The target is a response regulator from Stenotrophomonas, or possibly one domain of it: MGERAMATDAYSQGRLGSLLVMEDDPDLSGMLKEILAMQGYEVDVVASAADAFDRIEAKAFHAAILDIQTQDGASMSVADYLLSHRIPYMFASGVPNPQLPDAHQWATFLPKPYRIKELMSALDRTRQIGIPV

Its site is a patch of helices and neighboring loops, where hydrophobic side chains lie among charged ones. The starting design is a 63-residue minibinder: NDNVSNDDFVVSQDDVDAVKALARKVKAGASPEEVEREFRRLVEALGMSRRLGAALVFHYAAQ

Co-folded model of the target and the binder:
């Protein structure tokens, strides 16, 4: 991709790509969907690992936001799948110091509560970093 | 003219509950005057743009 194809275009600012959001609180996931959609993303929300796997198999995503609610491993199994499919991902968590597997400690981590700016910055960083080789 | 206030909003359950409370009044048929008054208070109190606030209220009212 040449730098001319990468040049910013006011037209393209409203299309940022497709996001997968894993969040099991339907009120919070609804709010996140509207916020991210207004920023220019197409957003799919899932509440379970099974739904996440189905959605990843059905369409392409540019990045994912994984909520860590418990240490039960559901979001880590989705992170494993995203990593193997080279889909960039980040974590959001109300747990202040989650014990992440070594394979996922490189990923951007956003503590709750967060401002919209902090979410957008974390998401930009996630997309910029991509998946480590 | 209102997009910059989006950046100050904190994503929290209390703010979701406040939005849902207005959405319930809209769904129950509150007058346009009452809705506009409550909406103005909501977006000011939460530090969100009118555009974001409207999208959220509509989202929850449509459920």
């Amino acid at each position: 991709m040449g730098e001319r194809a990468m040049a910013t275009d006011a037209y393209s600012q409203g299309r940022l790509g497709s996001l997968l959001v894993m969040e099991d609180d339907p009120d919070l996931s609804g709010m996140l969907k509207e916020i991210l959609a207004m920023q220019g993303y197409e957003v799919d929300v899932v509440a379970s690992a099974a739904d996440a796997f189905d959605r990843i198999e059905a369409k392409a995503f540019h990045a994912a936001i994984l909520d860590i609610q418990t240490q039960d491993g559901a979001s880590m199994s989705v992170a494993d799948y995203l990593l193997s499919h080279r889909i960039p991902y980040m974590f959001a968590s109300g747990v202040p110091n989650p014990q992440l597997p070594d394979a996922h400690q490189w990923a951007t981590f956003l503590p709750k509560p967060y401002r919209i700016k902090e979410l957008m910055s974390a998401l930009d960083r996630t997309r910029q970093i991509g998946i480590p080789v | 003219n209102d997009n910059v206030s989006n950046d100050d909003f904190v994503v929290s359950q209390d703010d979701v509950d406040a939005v849902k409370a207005l959405a319930r009044k809209v769904k129950a048929g509150a007058s346009p005057e009452e809705v506009e008054r409550e909406f103005r208070r909501l977006v000011e109190a939460l530090g969100m743009s009118r555009r974001l606030g409207a999208a959220l209220v509509f989202h929850y009212a449509a459920q």

All structures and effects here come from computation, not from experiment. Every mutation is in the binder, and each variant is built on and compared with the incumbent, the best design so far.

Here's what F9D+Y60S does to this binder: it sharply lowers predicted affinity. In the binder's N-terminal loop, Phe9 sits against target Met31, Ile35 and Ile116, while Tyr60 in binder helix 3 hydrogen-bonds to the target backbone at Asp27 and Met31. The variant has no reliable pose. A carboxylate probably suits that hydrophobic patch poorly, and serine has little reach, but the two effects can't be separated.

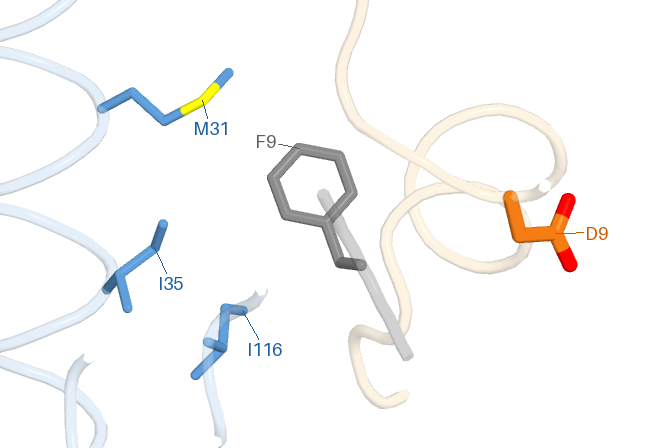
F9D overlaid on the incumbent's pose, with the old side chain gray, the new one orange, and target Met31, Ile35 and Ile116 blue. Dashes in these pictures mark polar contacts in a single prediction; a bond that most other predictions lack is treated as absent in the text.

In this model, D7M+K20N appears to leave the binder worse at binding the target. The binder's loop residue Asp7 rests against target Lys117, and its Lys20, in helix 1, forms a salt bridge with target Asp27. The new contacts are uncertain, but each mutation removes a charge that complements its neighbor, a plausible cost.

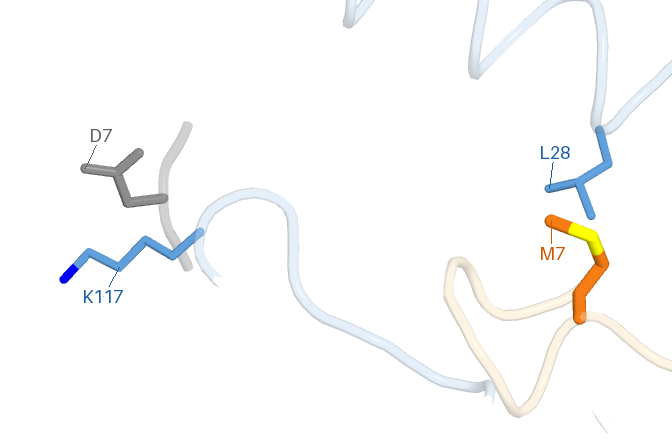
D7M overlaid on the incumbent's pose, with target Leu28 and Lys117.

The predicted binding outcome for L52Y+L56V+Y60H, against the incumbent, is a loss. All three lie in binder helix 3, where Leu52 covers target Ile35 and Met38, and Leu56 meets target Met31 and Glu34. With no dependable pose, I can only infer that reshaping both leucines spoils the fit, or that histidine fails to replace tyrosine's hydrogen bonds.

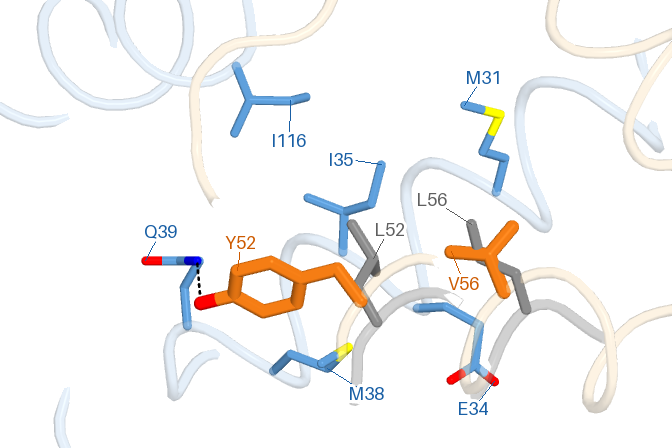
L52Y and L56V with target Met31, Glu34, Ile35 and Met38.

Here's what F9Y+V11S+L52I does: it lowers computed affinity. The binder's loop residue Val11 lies against target Tyr114, and their backbones share a hydrogen bond. Serine offers less nonpolar surface there, tyrosine brings a hydroxyl to Phe9's hydrophobic seat on the target, and isoleucine branches differently from leucine. Any of these might matter, since the variant can't be placed with confidence.

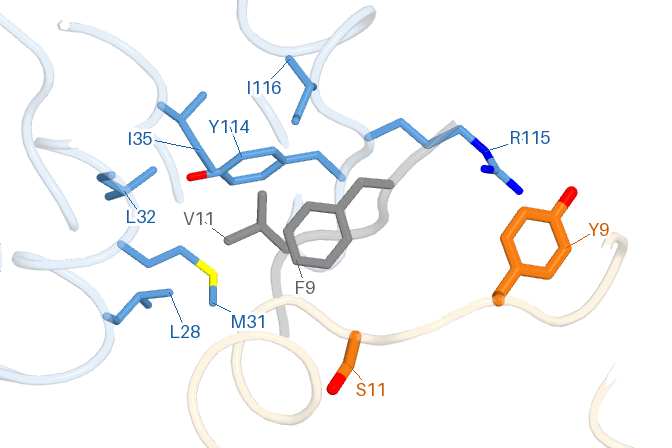
V11S and F9Y overlaid on the incumbent's pose, with target Met31, Ile35, Tyr114 and Ile116.

As modelled, D7Y+V10D leaves the binder about as good at binding as before. Binder Asp10 replaces valine's packing against target Arg115 with a salt bridge, while binder Tyr7 only grazes target Ile116 and Lys117. The binder's N-terminus picks up target Gln39 and Met120, but its Phe9 loses target Met31. The gains and losses may cancel, and the starting design stays.

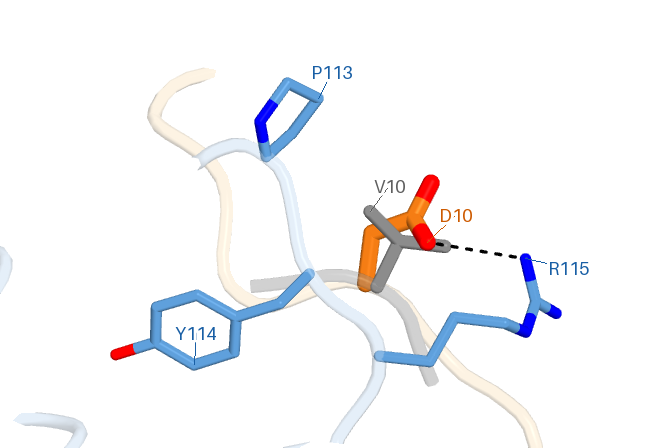
V10D with target Pro113, Tyr114 and Arg115.

For A55K+L56H, the expected binding outcome is a loss. Binder Ala55, in helix 3, only brushes target Glu34 and Met38. A lysine could in principle pair with that glutamate, but no trustworthy pose shows it doing so. It may be too bulky, or the polar histidine may be a poor substitute for leucine against target Met31.

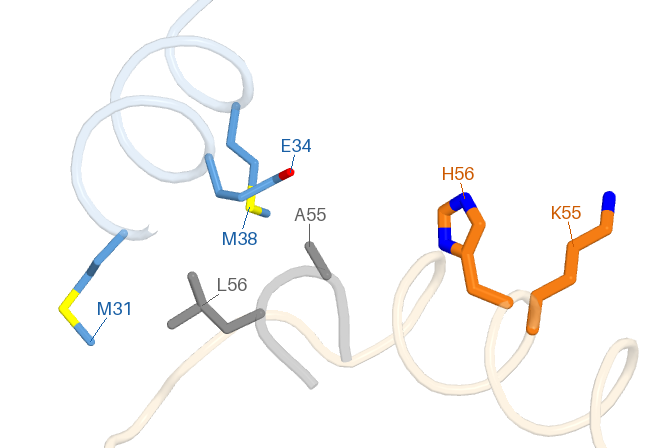
L56H and A55K overlaid on the incumbent's pose, with target Met31, Glu34 and Met38.

What D8Q+V43A+G47I does is lower predicted affinity. Binder Asp8 makes a backbone hydrogen bond to target Arg115, whereas binder Val43 (helix 2) and Gly47 (a loop) have no consistent target contact. The new pose is uncertain and the contacts explain little. Shrinking the valine or replacing a flexible glycine might disturb the binder's own fold.

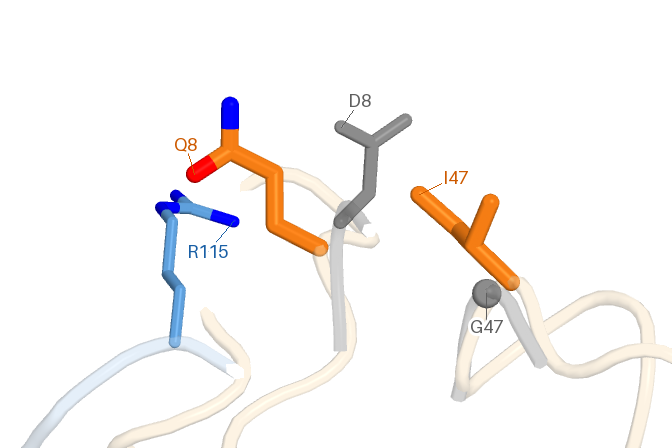
D8Q and G47I overlaid on the incumbent's pose, with target Arg115.

In this model, D7W+D8E+L52W appears to leave the binder far worse at binding. The original loop aspartates contact target Lys117 and Arg115, and the leucine lies on target Ile35 and Met38. No convincing pose emerges afterward. Glutamate preserves the charge, so I suspect the bulky tryptophans, though neither is tested alone.

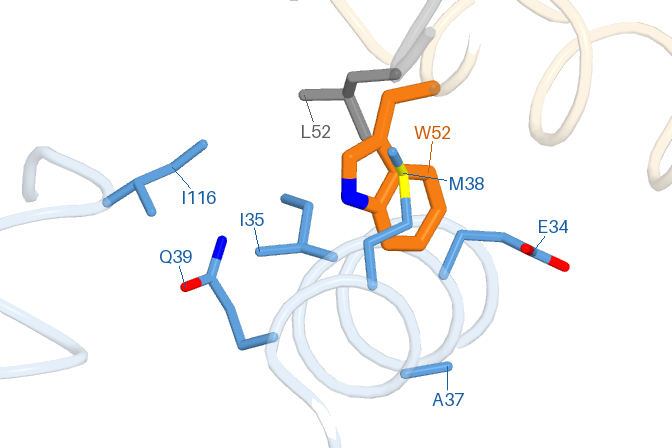
L52W overlaid on the incumbent's pose, with target Glu34, Ile35, Met38 and Gln39.

The predicted binding outcome for A45S+Y60F is a large gain. Binder position 45, in helix 2, has no lasting target contact before or after. Binder Phe60 gives up tyrosine's hydrogen bonds and settles against target Asp27, while binder Asp7 gains a backbone-to-backbone hydrogen bond with target Lys117. The ring may sit better without its hydroxyl, although the serine could contribute indirectly. Both mutations carry forward.

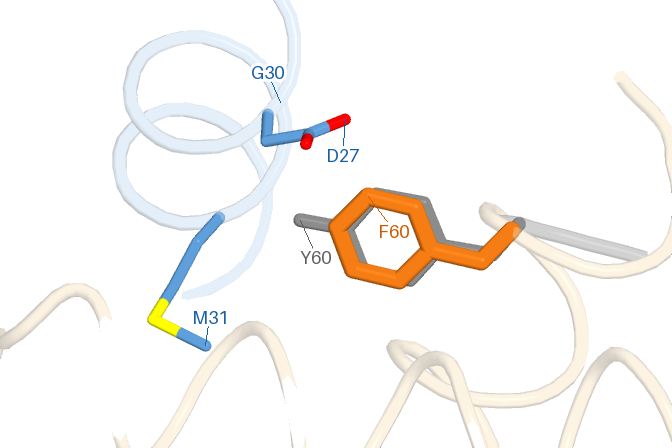
Y60F with target Asp27, Gly30 and Met31.

Here's what D7W+K20Y+L52V does to the new incumbent: it greatly lowers modelled affinity. Tyrosine cannot reproduce binder Lys20's salt bridge to target Asp27, valine has less reach toward target Ile35 and Met38, and tryptophan might dislodge the loop from target Lys117. These are inferences, because the variant finds no reliable placement.

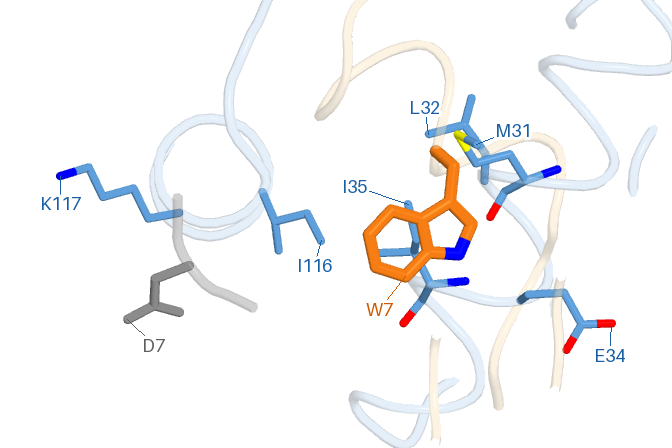
D7W overlaid on the incumbent's pose, with target Ile35, Ile116 and Lys117.

In this model, R51E+F58R+H59R appears to leave the binder better at binding. Within binder helix 3, Arg59 keeps histidine's packing against target Gly30 and Glu34 and adds a salt bridge to that glutamate. Position 51 still touches target Met38 despite its reversed charge, and position 58 stays off the interface. The salt bridge is an attractive explanation, though it isn't isolated. All three mutations are kept.

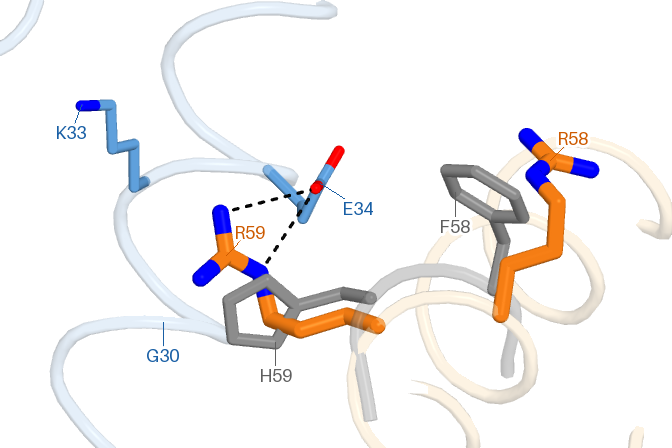
H59R and F58R with target Gly30, Lys33 and Glu34.

For D8N+Q13H+D15A, the computed binding outcome is a large gain. In binder helix 1, Gln13 only skims target Asp25 and Leu28, whereas histidine hydrogen-bonds to the first and packs against the second. Binder Ala15 nestles against target Met31, which aspartate hardly touched and which should prefer a nonpolar neighbor. Binder Asp8, by now salt-bridged to target Lys117, becomes an asparagine resting on target Arg115. The three share the credit and enter the incumbent together.

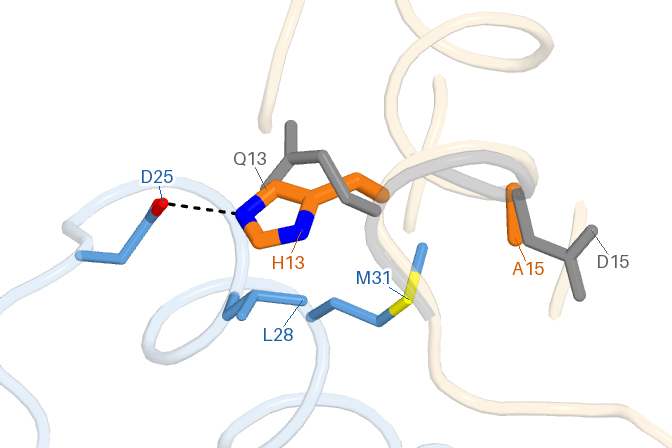
Q13H and D15A with target Asp25, Leu28 and Met31.

Here's what N6E+V16S does: it lowers predicted affinity. The binder's loop position 6 is marginal to the interface either way. Its Val16, in helix 1, packs against target Asp27 and Met31, which serine scarcely reaches. That lost packing is the likelier cause, even though binder Phe60 gains contact with target Met31.

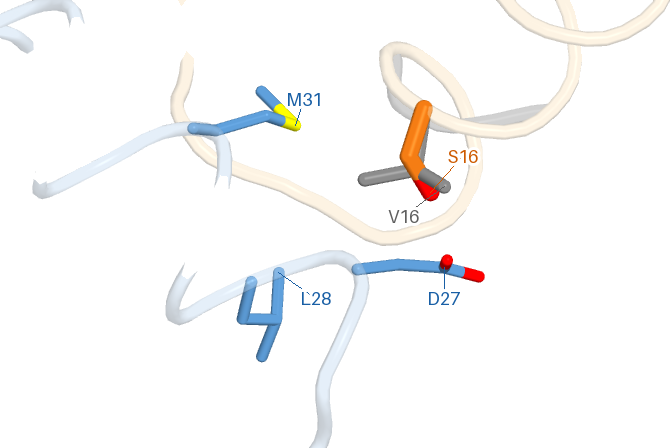
V16S with target Asp27, Leu28 and Met31.

As modelled, N6V+H13W+V16R leaves the binder much worse at binding. Binder Val6 remains peripheral, and binder Trp13 lies on target Asp25 and Leu28 without histidine's hydrogen bond. Binder Arg16 keeps valine's packing partners and adds a salt bridge to target Asp25, while binder Phe60 again reaches target Met31. These contacts don't explain so large a drop, though two big side chains could crowd one helix face.

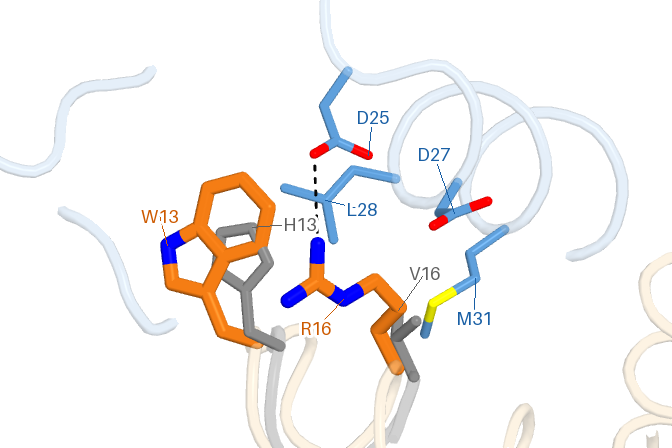
V16R and H13W with target Asp25, Asp27, Leu28 and Met31.

The predicted binding outcome for F9E+E51D+R59L is a large loss. Binder Glu9 touches target Pro113, abandoning the hydrophobic patch and the backbone bond to target Ile116, and binder Asp7 loses its backbone bond to target Lys117. Binder Asp51 hardly reaches target Met38, and binder Leu59 keeps only target Gly30, forfeiting the salt bridge. A new contact between binder Leu52 and target Glu34 apparently can't offset damage to both loop and helix.

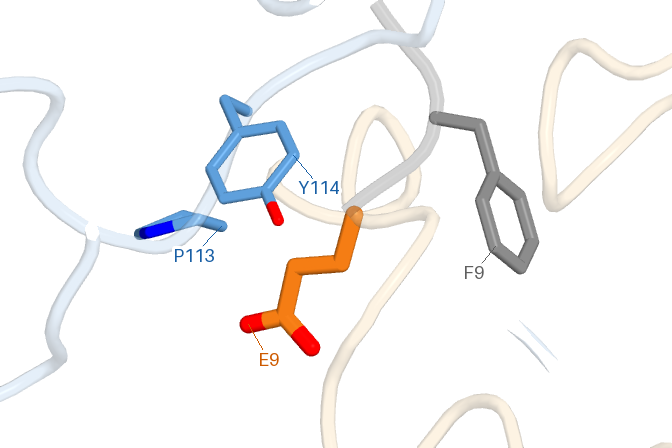
F9E with the incumbent overlaid on the new pose, beside target Pro113 and Tyr114.

Here's what H13R+D17E+A18R does: it leaves predicted affinity about unchanged. In binder helix 1, Arg13 forms a salt bridge with target Asp25 but loses histidine's packing against target Leu28. Binder Glu17 brings a like charge near target Asp27, and binder Arg18 makes no steady contact. Binder Arg59 also sheds an unfavorable closeness to target Lys33. These changes may balance, and the incumbent stays.

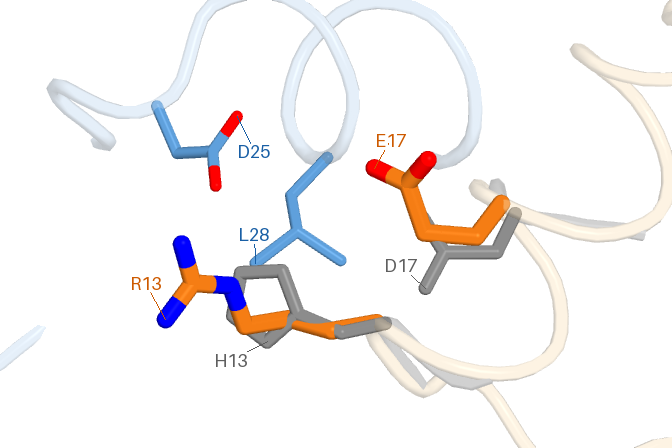
H13R and D17E with target Asp25 and Leu28.

The best design overall carries D8N+Q13H+D15A+A45S+R51E+F58R+H59R+Y60F, has a confidently modelled interface, and is predicted to bind far better than the start: NDNVSNDNFVVSHDAVDAVKALARKVKAGASPEEVEREFRRLVESLGMSRELGAALVRRFAAQ

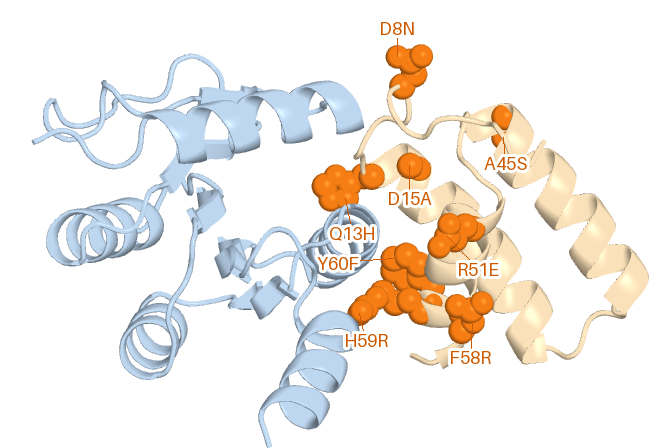
The final complex, with the target pale blue, the binder pale orange, and side chains that differ from the start as orange spheres.

The predictions favor a binder that covers target Met31, Ile35, Met38 and Ile116 with nonpolar side chains: Phe9 in its loop, Ala15 and Val16 in helix 1, and Leu52 and Leu56 in helix 3, with Phe60 alongside. Binder positions 7, 9 and 11 add backbone hydrogen bonds to the target stretch from Tyr114 to Lys117. Around that core, the target's acidic Asp25, Asp27 and Glu34 suit hydrogen-bond donors or cations, here the binder's His13, Lys20 and Arg59 respectively.

Since mutations always come in groups, the cautions are tentative. The predictions disfavor variants with an acid at binder position 9, serine or arginine at 16, no positive charge at 20, or replacements for leucines 52 and 56, and an added salt bridge doesn't by itself promise a predicted gain.